Designing an antibody Fv against ribosomal protein uL30

The target is the large ribosomal subunit protein uL30-like ferredoxin-like fold domain-containing protein from Candidatus Pacearchaeota.

Target sequence: MIAVIRIKGQVKVRRDFEDTLNRLRLKKKYSCIVIENPKKEELGMIEKVRDFVAFGEIDSETYKKLIEARGKFSKSKTHFRLHPPRKGIESKKHFGVGKGVLGNNGKEINKLIMRML

Starting Fv, numbered sequentially along each chain: VH: EVQLLESGGGLVQPGGSLRLSCAASGLTYDFDAYTWVRQAPGKGLEWVSGIIRVLGLTYYADSVKGRFTISRDNSKNTLYLQMNSLRAEDTAVYYCAKASLDNFAIDYWGQGTLVTVSS VL: DIQMTQSPSSLSASVGDRVTITCRSSQGINNDLAWYQQKPEKAPQSLIYAASNRPSGVPSRFSGSGSGTDFTLTISNLQPEDFATYYCQQSEVLLLTFGGGTKVEIK

The two are predicted to dock like this:
């Protein structure tokens, strides 16, 4: 089960990236999707926009808390609106570089989500 | 030509641990997945775990989740399966396999390595 | 999870026969189905991908068809070397699943 969070906003985003983000239902900054069993097309879309998003493996505990905190407006329980992360992030840097979060965060995505609830 | 060679199988007691390795050669840069598929004696094929090569995302069958960990060493083109809390039902031949993400079909198989979990 | 139901579980046929193996998925998988051949004591080998495509080196007597939920592998002009177990596999989603297998006996 993976979570994908849009980190970069809509300003000056190339049309093909914005179209791909929209197909993933990541229309706004800090939108989050959860995919239990991704299709090959979904993986290809995540790869295309990997410089605009943070992604990683969400565990069942974090998913439950995500639903409890943000799920009242998500009928499918697969799309969520998150708050800006407490204590900030470096929105232009990848995970592993300072406070960067872009790309694969592995299991650290759970801590990032908890900061954004 | 892609070649996959498994190693690390053997006999282990229930509750024990074992690490399988898969040496890969002939790889090109592709958007692909490496997987482990197992086959219990006299039984069918069961997908165990996979890693998406470019994204680094990992996936597990429910039967092994929390006990098995897939990983890779990009510098050595080696895939690993760390198996902990082993059970008798984990007894199988374990195949390393490569799947293209264009169709998720397995296009290359290793020869397999036998894991036996018994008292 | 997508369950794959394969039938028959075994069959017997003579050299030269045309045999048909079926695979049904629990939900629509478009054409994202693969077939594998496994001979005794050997690793599986790719036979068909994307429901109907043969990889290089696979004899033309093997053909795949179907889409959605119902898929068929056909072996025309069965040969002695076709004694094997055949597996289908859905390739639509990452939690890959296999059919139960079909053992083909030549007699």
């Amino acid at each position: 089960m993976i979570a994908v969070i849009r980190i970069k906003g809509q300003v000056k985003v190339r049309r093909d990236f914005e179209d791909t983000l929209n197909r993933l239902r990541l229309k706004k900054k800090y939108s989050c999707i959860v995919i239990e069993n991704p299709k090959k097309e979904e993986l290809g879309m995540i790869e295309k926009v990997r410089d605009f998003v943070a992604f990683g493996e969400i565990d069942s505990e974090t998913y439950k808390k995500l639903i409890e905190a943000r799920g009242k407006f998500s009928k499918s329980k697969t799309h969520f609106r998150l708050h800006p992360p407490r204590k900030g992030i470096e929105s232009k840097k990848h995970f592993g570089v300072g406070k960067g979060v872009l790309g694969n965060n592995g299991k650290e995505i759970n801590k990032l989500i908890m900061r954004m609830l | 030509e892609v070649q996959l060679l498994e190693s690390g199988g053997g006999l282990v007691q229930p509750g024990g641990s074992l690490r399988l390795s898969c040496a890969a050669s002939g790889l090109t840069y592709d958007f692909d997945a490496y997987t482990w598929v197992r086959q219990a004696p006299g039984k069918g094929l069961e997908w165990v775990s996979g890693i998406i090569r470019v994204l680094g995302l990992t996936y597990y069958a429910d039967s092994v989740k929390g006990r098995f960990t897939i990983s890779r060493d990009n510098s050595k083109n080696t895939l690993y399966l760390q198996m902990n809390s082993l059970r008798a039902e984990d007894t199988a031949v374990y195949y390393c396999a490569k799947a293209s993400l264009d169709n998720f079909a397995i296009d290359y198989w290793g020869q397999g390595t036998l894991v036996t979990v018994s008292s | 999870d997508i369950q794959m139901t394969q039938s028959p579980s075994s069959l017997s046929a003579s050299v030269g026969d045309r045999v048909t193996i079926t695979c049904r998925s629990s939900q629509g998988i478009n054409n994202d189905l693969a077939w594998y051949q496994q001979k005794p004591e050997k690793a599986p080998q790719s036979l068909i991908y994307a429901a109907s495509n043969r990889p290089s080196g696979v004899p033309s007597r093997f053909s795949g068809s179907g889409s959605g939920t119902d898929f068929t592998l056909t072996i025309s002009n069965l040969q002695p070397e076709d004694f094997a177990t055949y597996y289908c596999q859905q390739s639509e989603v990452l939690l890959l699943t296999f059919g139960g297998g079909t053992k083909v006996e030549i007699k």

All structures and binding outcomes here are computed predictions, and none has been tested by experiment.

1. How would you characterise the impact of VH Leu55Asn/Phe104Leu and VL Leu95Arg on the bound state? It is predicted to be destabilised. Neither design can be placed reliably on the target, so contacts cannot explain why. The starting design remains the parent sequence.

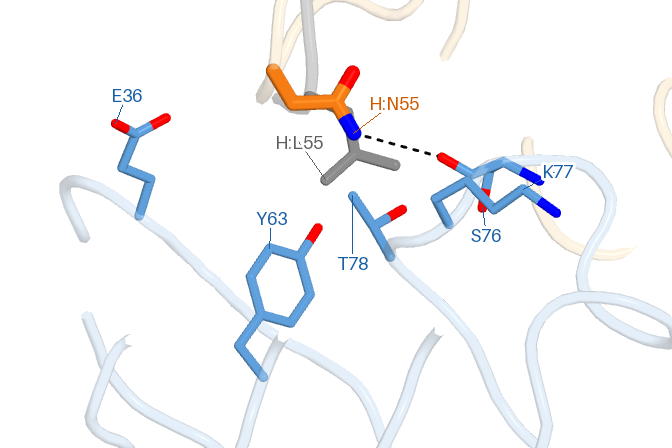
VH Leu55Asn near target Glu36, Tyr63 and Lys77, with the old binder overlaid on the new pose (old side chain gray, new orange, target residues blue). Dashes in these pictures mark polar contacts in a single prediction; some don't hold up in repeat predictions, and the text doesn't count them.

2. Does VH Tyr59Ile retain, exceed or fall short of the binding of the parent sequence? It exceeds it in the prediction, and is kept. The Fv now takes up a defined position, with VH Ile59 in CDR-H2 resting against target Pro38. A compact aliphatic side chain may fit beside the proline ring better than a bulky tyrosine.

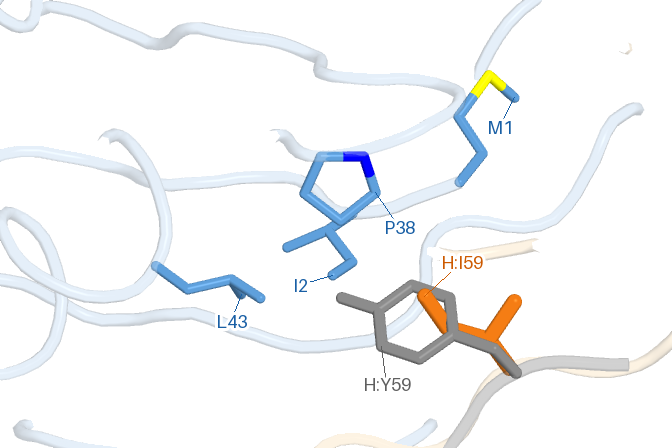
VH Tyr59Ile with target Ile2, Pro38 and Leu43.

3. Is VH Gly56Lys/Leu57Val/Phe104Trp an upgrade for binding? No, it is a large predicted downgrade, and is dropped. In the parent sequence, the VH Gly56 backbone hydrogen-bonds to target Asn104, VH Leu57 lies against target Ile2 and Phe55, and VH Phe104 meets target Lys39, Lys40 and Leu43. The variant no longer docks convincingly, and no single mutation can be blamed.

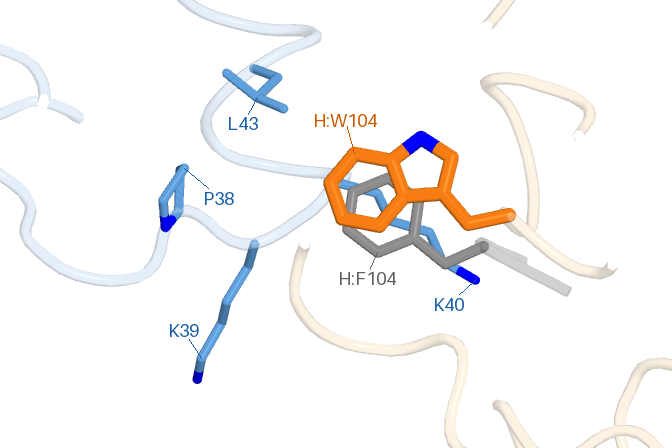
VH Phe104Trp with target Lys39, Lys40 and Leu43.

4. Tighter or looser binding after VH Phe31Arg and VL Leu94Tyr? Tighter, as modelled, and both carry forward. VH Phe31 lies against target Leu43, Gly44 and Glu47, whereas arginine forms a salt bridge with Glu47, plausibly a better match for that charge. VL Tyr94 keeps the backbone hydrogen bond to target Pro38 and also reaches Leu43, as VH Leu55 and Leu101 now do.

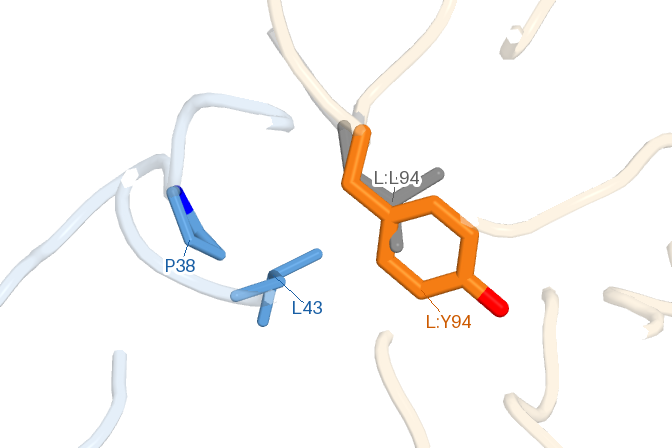
VL Leu94Tyr with target Pro38 and Leu43.

5. Would ordering VH Asn103Asp give me a better binder than I have now? Yes, a better one is predicted, and the mutation is kept. VH Asn103 in CDR-H3 has no lasting contact, while aspartate just grazes target Lys40. Attraction between their charges may explain the gain, which comes despite a lost hydrogen bond from the VL Leu95 backbone to target Asn37.

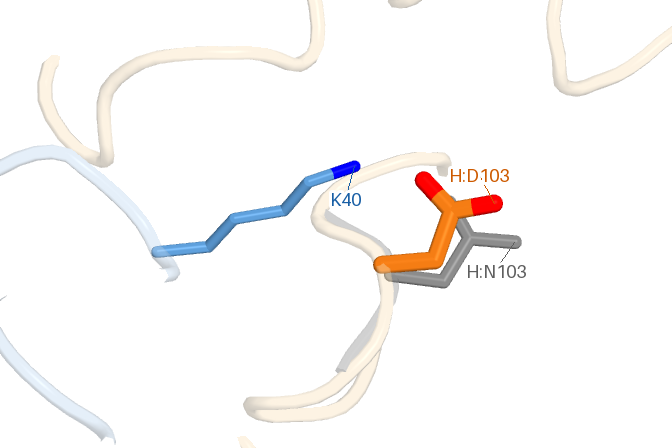
VH Asn103Asp with target Lys40.

6. Would VH Leu101Trp disrupt binding to the target? Yes, predicted binding is severely disrupted, so leucine stays. Leucine sits against target Leu43, but tryptophan finds no stable contact. Its double ring may be too large to settle against this helix.

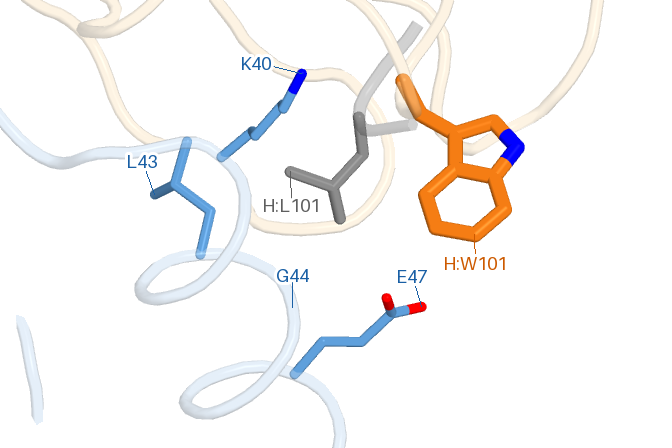
VH Leu101Trp with target Leu43, Gly44 and Glu47.

7. What does VL Leu95Ile do to the bound state? Its computed stability is essentially unaltered, and the parent sequence stands. Leucine only brushes target Asn37, while isoleucine packs against it and adds a backbone hydrogen bond. VL Tyr94 also gains packing with target Pro38, yet these extra contacts bring no clear benefit.

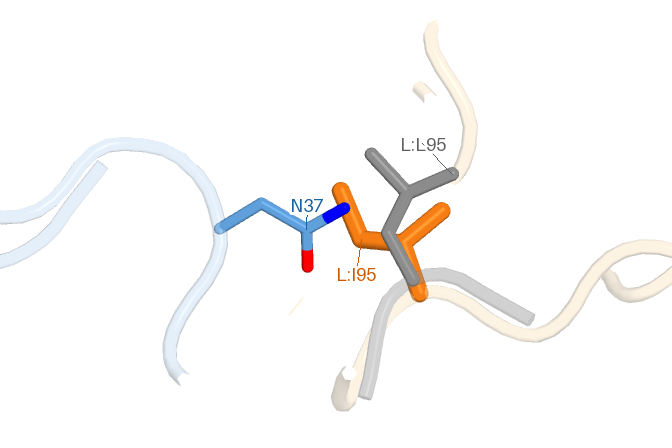
VL Leu95Ile with target Asn37.

8. Does VH Asp102Glu with VL Ser91Val/Val93Ser retain, exceed or fall short of the binding of the parent sequence? It is predicted to fall short, and is set aside. VH 102 and VL 91 skim target Lys40 before and after. VL Val93 lies along target Asn37, Pro38 and Lys39, whereas serine holds only Asn37, adding a hydrogen bond to it, as do the VL Tyr94 and Leu95 backbones. These bonds may not repay the lost packing, but the cause is not isolated.

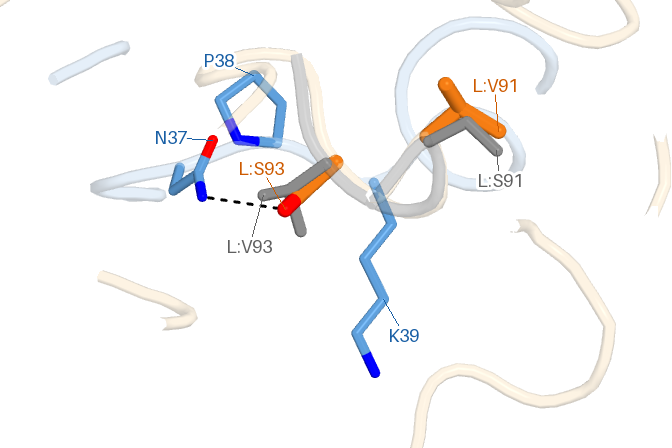
VL Ser91Val/Val93Ser with target Asn37, Pro38 and Lys39.

9. Is VH Ala33Val/Val54Ile with VL Val93Ser an upgrade for binding? Yes, it is a predicted upgrade, and all three are adopted. VH Ile54 keeps valine's contact with target Glu47 and extends to Arg50, while VH 33 has no steady contact in either form. VL Ser93 touches target Asn37, Pro38 and Lys39 more lightly than valine. Nearby, VL Tyr94 gains packing with target Pro38 and the VL Leu95 backbone bonds to Asn37, though VH Leu55 leaves target Leu43. Isoleucine's longer reach may help, but the credit cannot be divided.

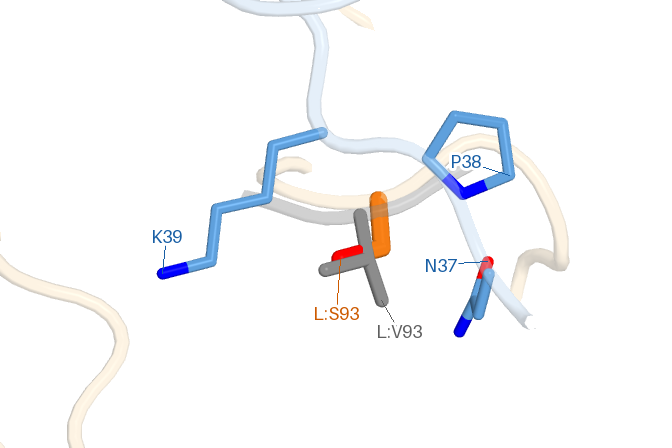
VL Val93Ser with target Asn37, Pro38 and Lys39.

10. Tighter or looser binding after VH Leu101Phe and VL Glu92Tyr/Leu95Pro? Tighter, by prediction, and this becomes the parent sequence. VH Phe101 covers target Gly44 and Glu47 as well as Leu43, suggesting that a single ring fits where the tryptophan of round 6 does not. VL Tyr92 preserves glutamate's packing with target Lys39 and backbone bond to Lys40, while VL Pro95 loses the bond and most contact with target Asn37. Elsewhere, VH Leu55, VH Leu57 and VL Ser93 pick up target Leu43, Phe55 and Lys39 respectively. Any of the three mutations may contribute.

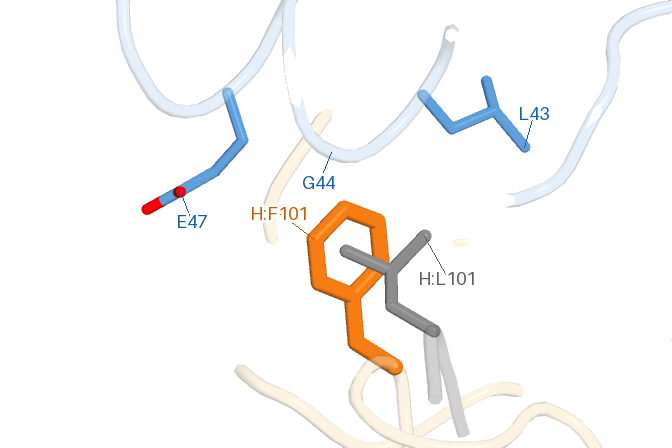
VH Leu101Phe with target Leu43, Gly44 and Glu47.

11. Would ordering VL Ser93Asn/Tyr94His give me a better binder? No, a worse one is expected, so neither is kept. VL Asn93 and His94 add hydrogen bonds to the target backbone at Lys39 and Pro38, and VH Leu55 reaches target Ile46. However, histidine lacks tyrosine's contact with target Leu43. That packing may be worth more than the new bonds, which must compete with water.

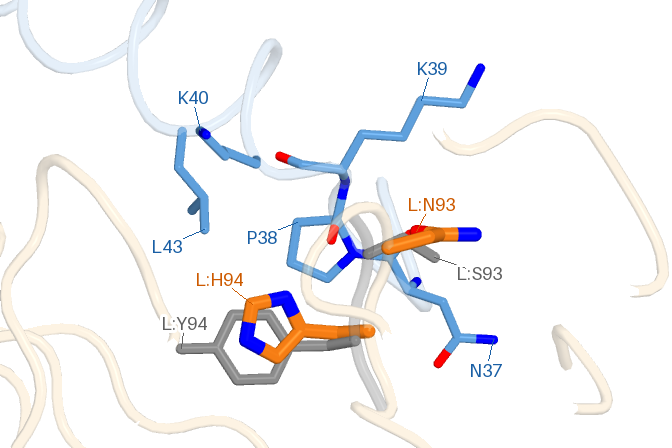
VL Ser93Asn/Tyr94His with target Pro38, Lys39 and Leu43.

12. Would VH Gly56Arg/Asp102Glu with VL Ser91Val disrupt binding? No, modelled binding looks undisturbed, and the parent sequence stays. VH Arg56 makes the same backbone hydrogen bond to target Asn104 as glycine, so that bond tolerates a side chain here. VH 102 and VL 91 remain at the fringe of target Lys40.

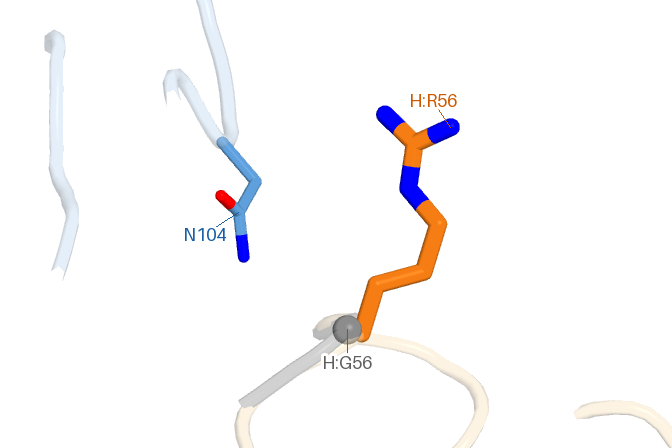
VH Gly56Arg with target Asn104.

13. How would you characterise the impact of VH Leu55Lys/Gly56Leu/Asp103Pro on the bound state? It is strongly destabilised in the prediction, and the variant is dropped. VH 55 and 56 keep their backbone bonds to target Asn104, but lysine loses leucine's packing with target Leu43, Glu47 and Phe55, a largely hydrophobic patch that probably suits a charge poorly. VH Pro103 and Phe104 lose touch with target Lys40, and VH Arg31 and Phe101 with Glu47. New salt bridges, from VH Arg53 to target Glu47 and VH Asp102 to target Lys40, apparently cannot compensate.

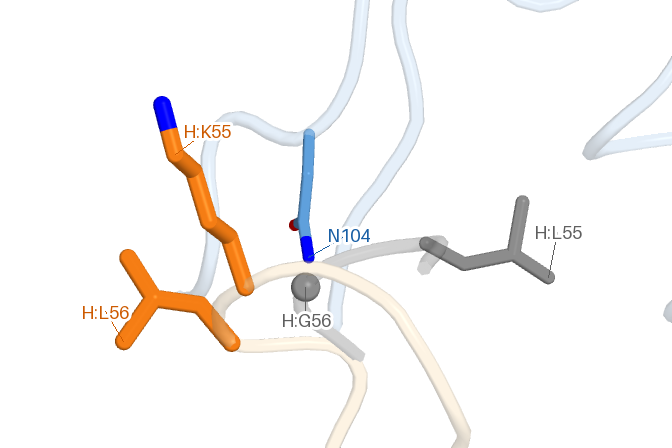
VH Leu55Lys/Gly56Leu with target Asn104, the old binder overlaid on the new pose.

14. Does VH Gly56Arg with VL Ser91Val retain, exceed or fall short of the binding of the parent sequence? It retains it, as computed, and is not adopted. The VH 56 backbone still bonds to target Asn104, and VL 91 still grazes target Lys40. Comparison with round 12 suggests that VH Asp102Glu makes little difference in this background.

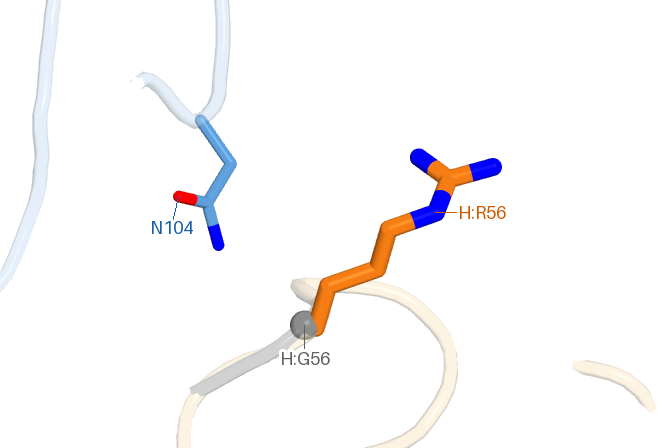
VH Gly56Arg beside target Asn104.

15. Is VH Arg31His/Leu55Phe/Ile59Val an upgrade for binding? No, it is a steep predicted downgrade, and is discarded. VH His31 loses the salt bridge to target Glu47, and VH Val59 loses a slight contact with target Pro38. VH Phe55 packs against target Ile2, Leu43, Ile46 and Phe55, but the VH 55 and 56 backbones no longer bond to target Asn104. VH Ile52 and Leu57 also leave target Leu43 and Phe55, while the VH Thr58 backbone finds target Glu57. The larger ring may be displacing CDR-H2.

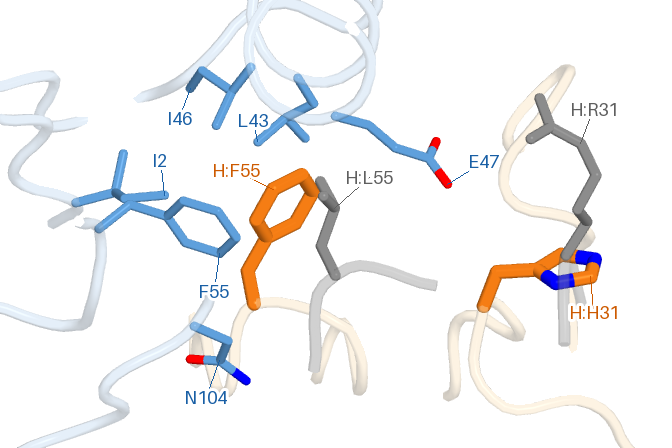
VH Arg31His/Leu55Phe with target Leu43, Glu47, Phe55 and Asn104.

16. Tighter or looser binding after VH Arg31Thr/Phe101Pro? Much looser, as modelled, so the parent sequence stands. Neither new residue holds a contact, which removes the salt bridge to target Glu47 and the ring over Leu43, Gly44 and Glu47, although VH Leu55 gains target Ile46. Both replacements are probably too short to reach the helix.

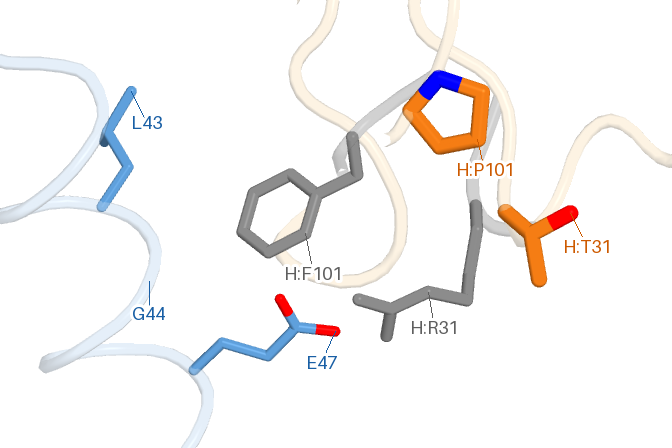
VH Arg31Thr/Phe101Pro with target Leu43, Gly44 and Glu47.

The best design comes from round 10. It has a confidently modelled interface and is predicted to bind far better than the start. It carries VH Phe31Arg/Ala33Val/Val54Ile/Tyr59Ile/Leu101Phe/Asn103Asp and VL Glu92Tyr/Val93Ser/Leu94Tyr/Leu95Pro.

Final sequence: VH: EVQLLESGGGLVQPGGSLRLSCAASGLTYDRDVYTWVRQAPGKGLEWVSGIIRILGLTIYADSVKGRFTISRDNSKNTLYLQMNSLRAEDTAVYYCAKASFDDFAIDYWGQGTLVTVSS VL: DIQMTQSPSSLSASVGDRVTITCRSSQGINNDLAWYQQKPEKAPQSLIYAASNRPSGVPSRFSGSGSGTDFTLTISNLQPEDFATYYCQQSYSYPLTFGGGTKVEIK

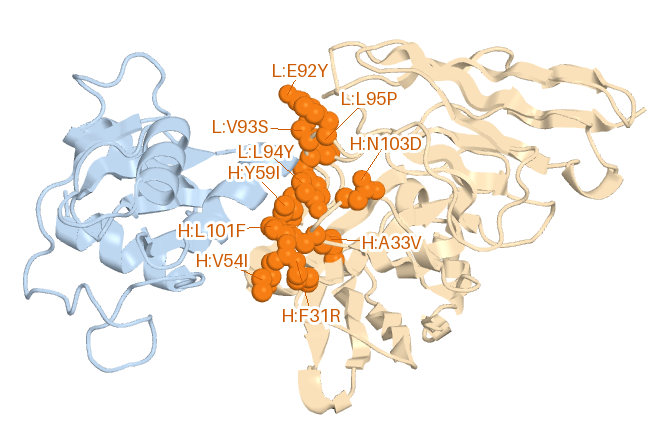
The final complex, with the target pale blue, the binder pale orange and side chains that differ from the start as orange spheres.

The predictions favor a binder that surrounds target Leu43 with hydrophobic and aromatic side chains, here VH Ile52, Leu55, Phe101 and Phe104 and VL Tyr94. Aliphatic residues extend this patch, with VH Ile54 at target Glu47 and Arg50, VH Leu57 at target Ile2 and Phe55, and VH Ile59 near target Pro38. Complementary charges flank it: VH Arg31 pairs with target Glu47, and VL Asp32 with target Lys40, with VH Asp103 nearby. Backbone hydrogen bonds tie VH 55 and 56 to target Asn104, and VL 92 and 94 to target Lys40 and Pro38.

The predictions disfavor tryptophan at VH 101. On the weaker evidence of combined mutations, they also argue against proline there, shortening VH Arg31, replacing VH Leu55 with a polar, charged or aromatic residue, and trading the packing of VL Tyr94 for extra hydrogen bonds.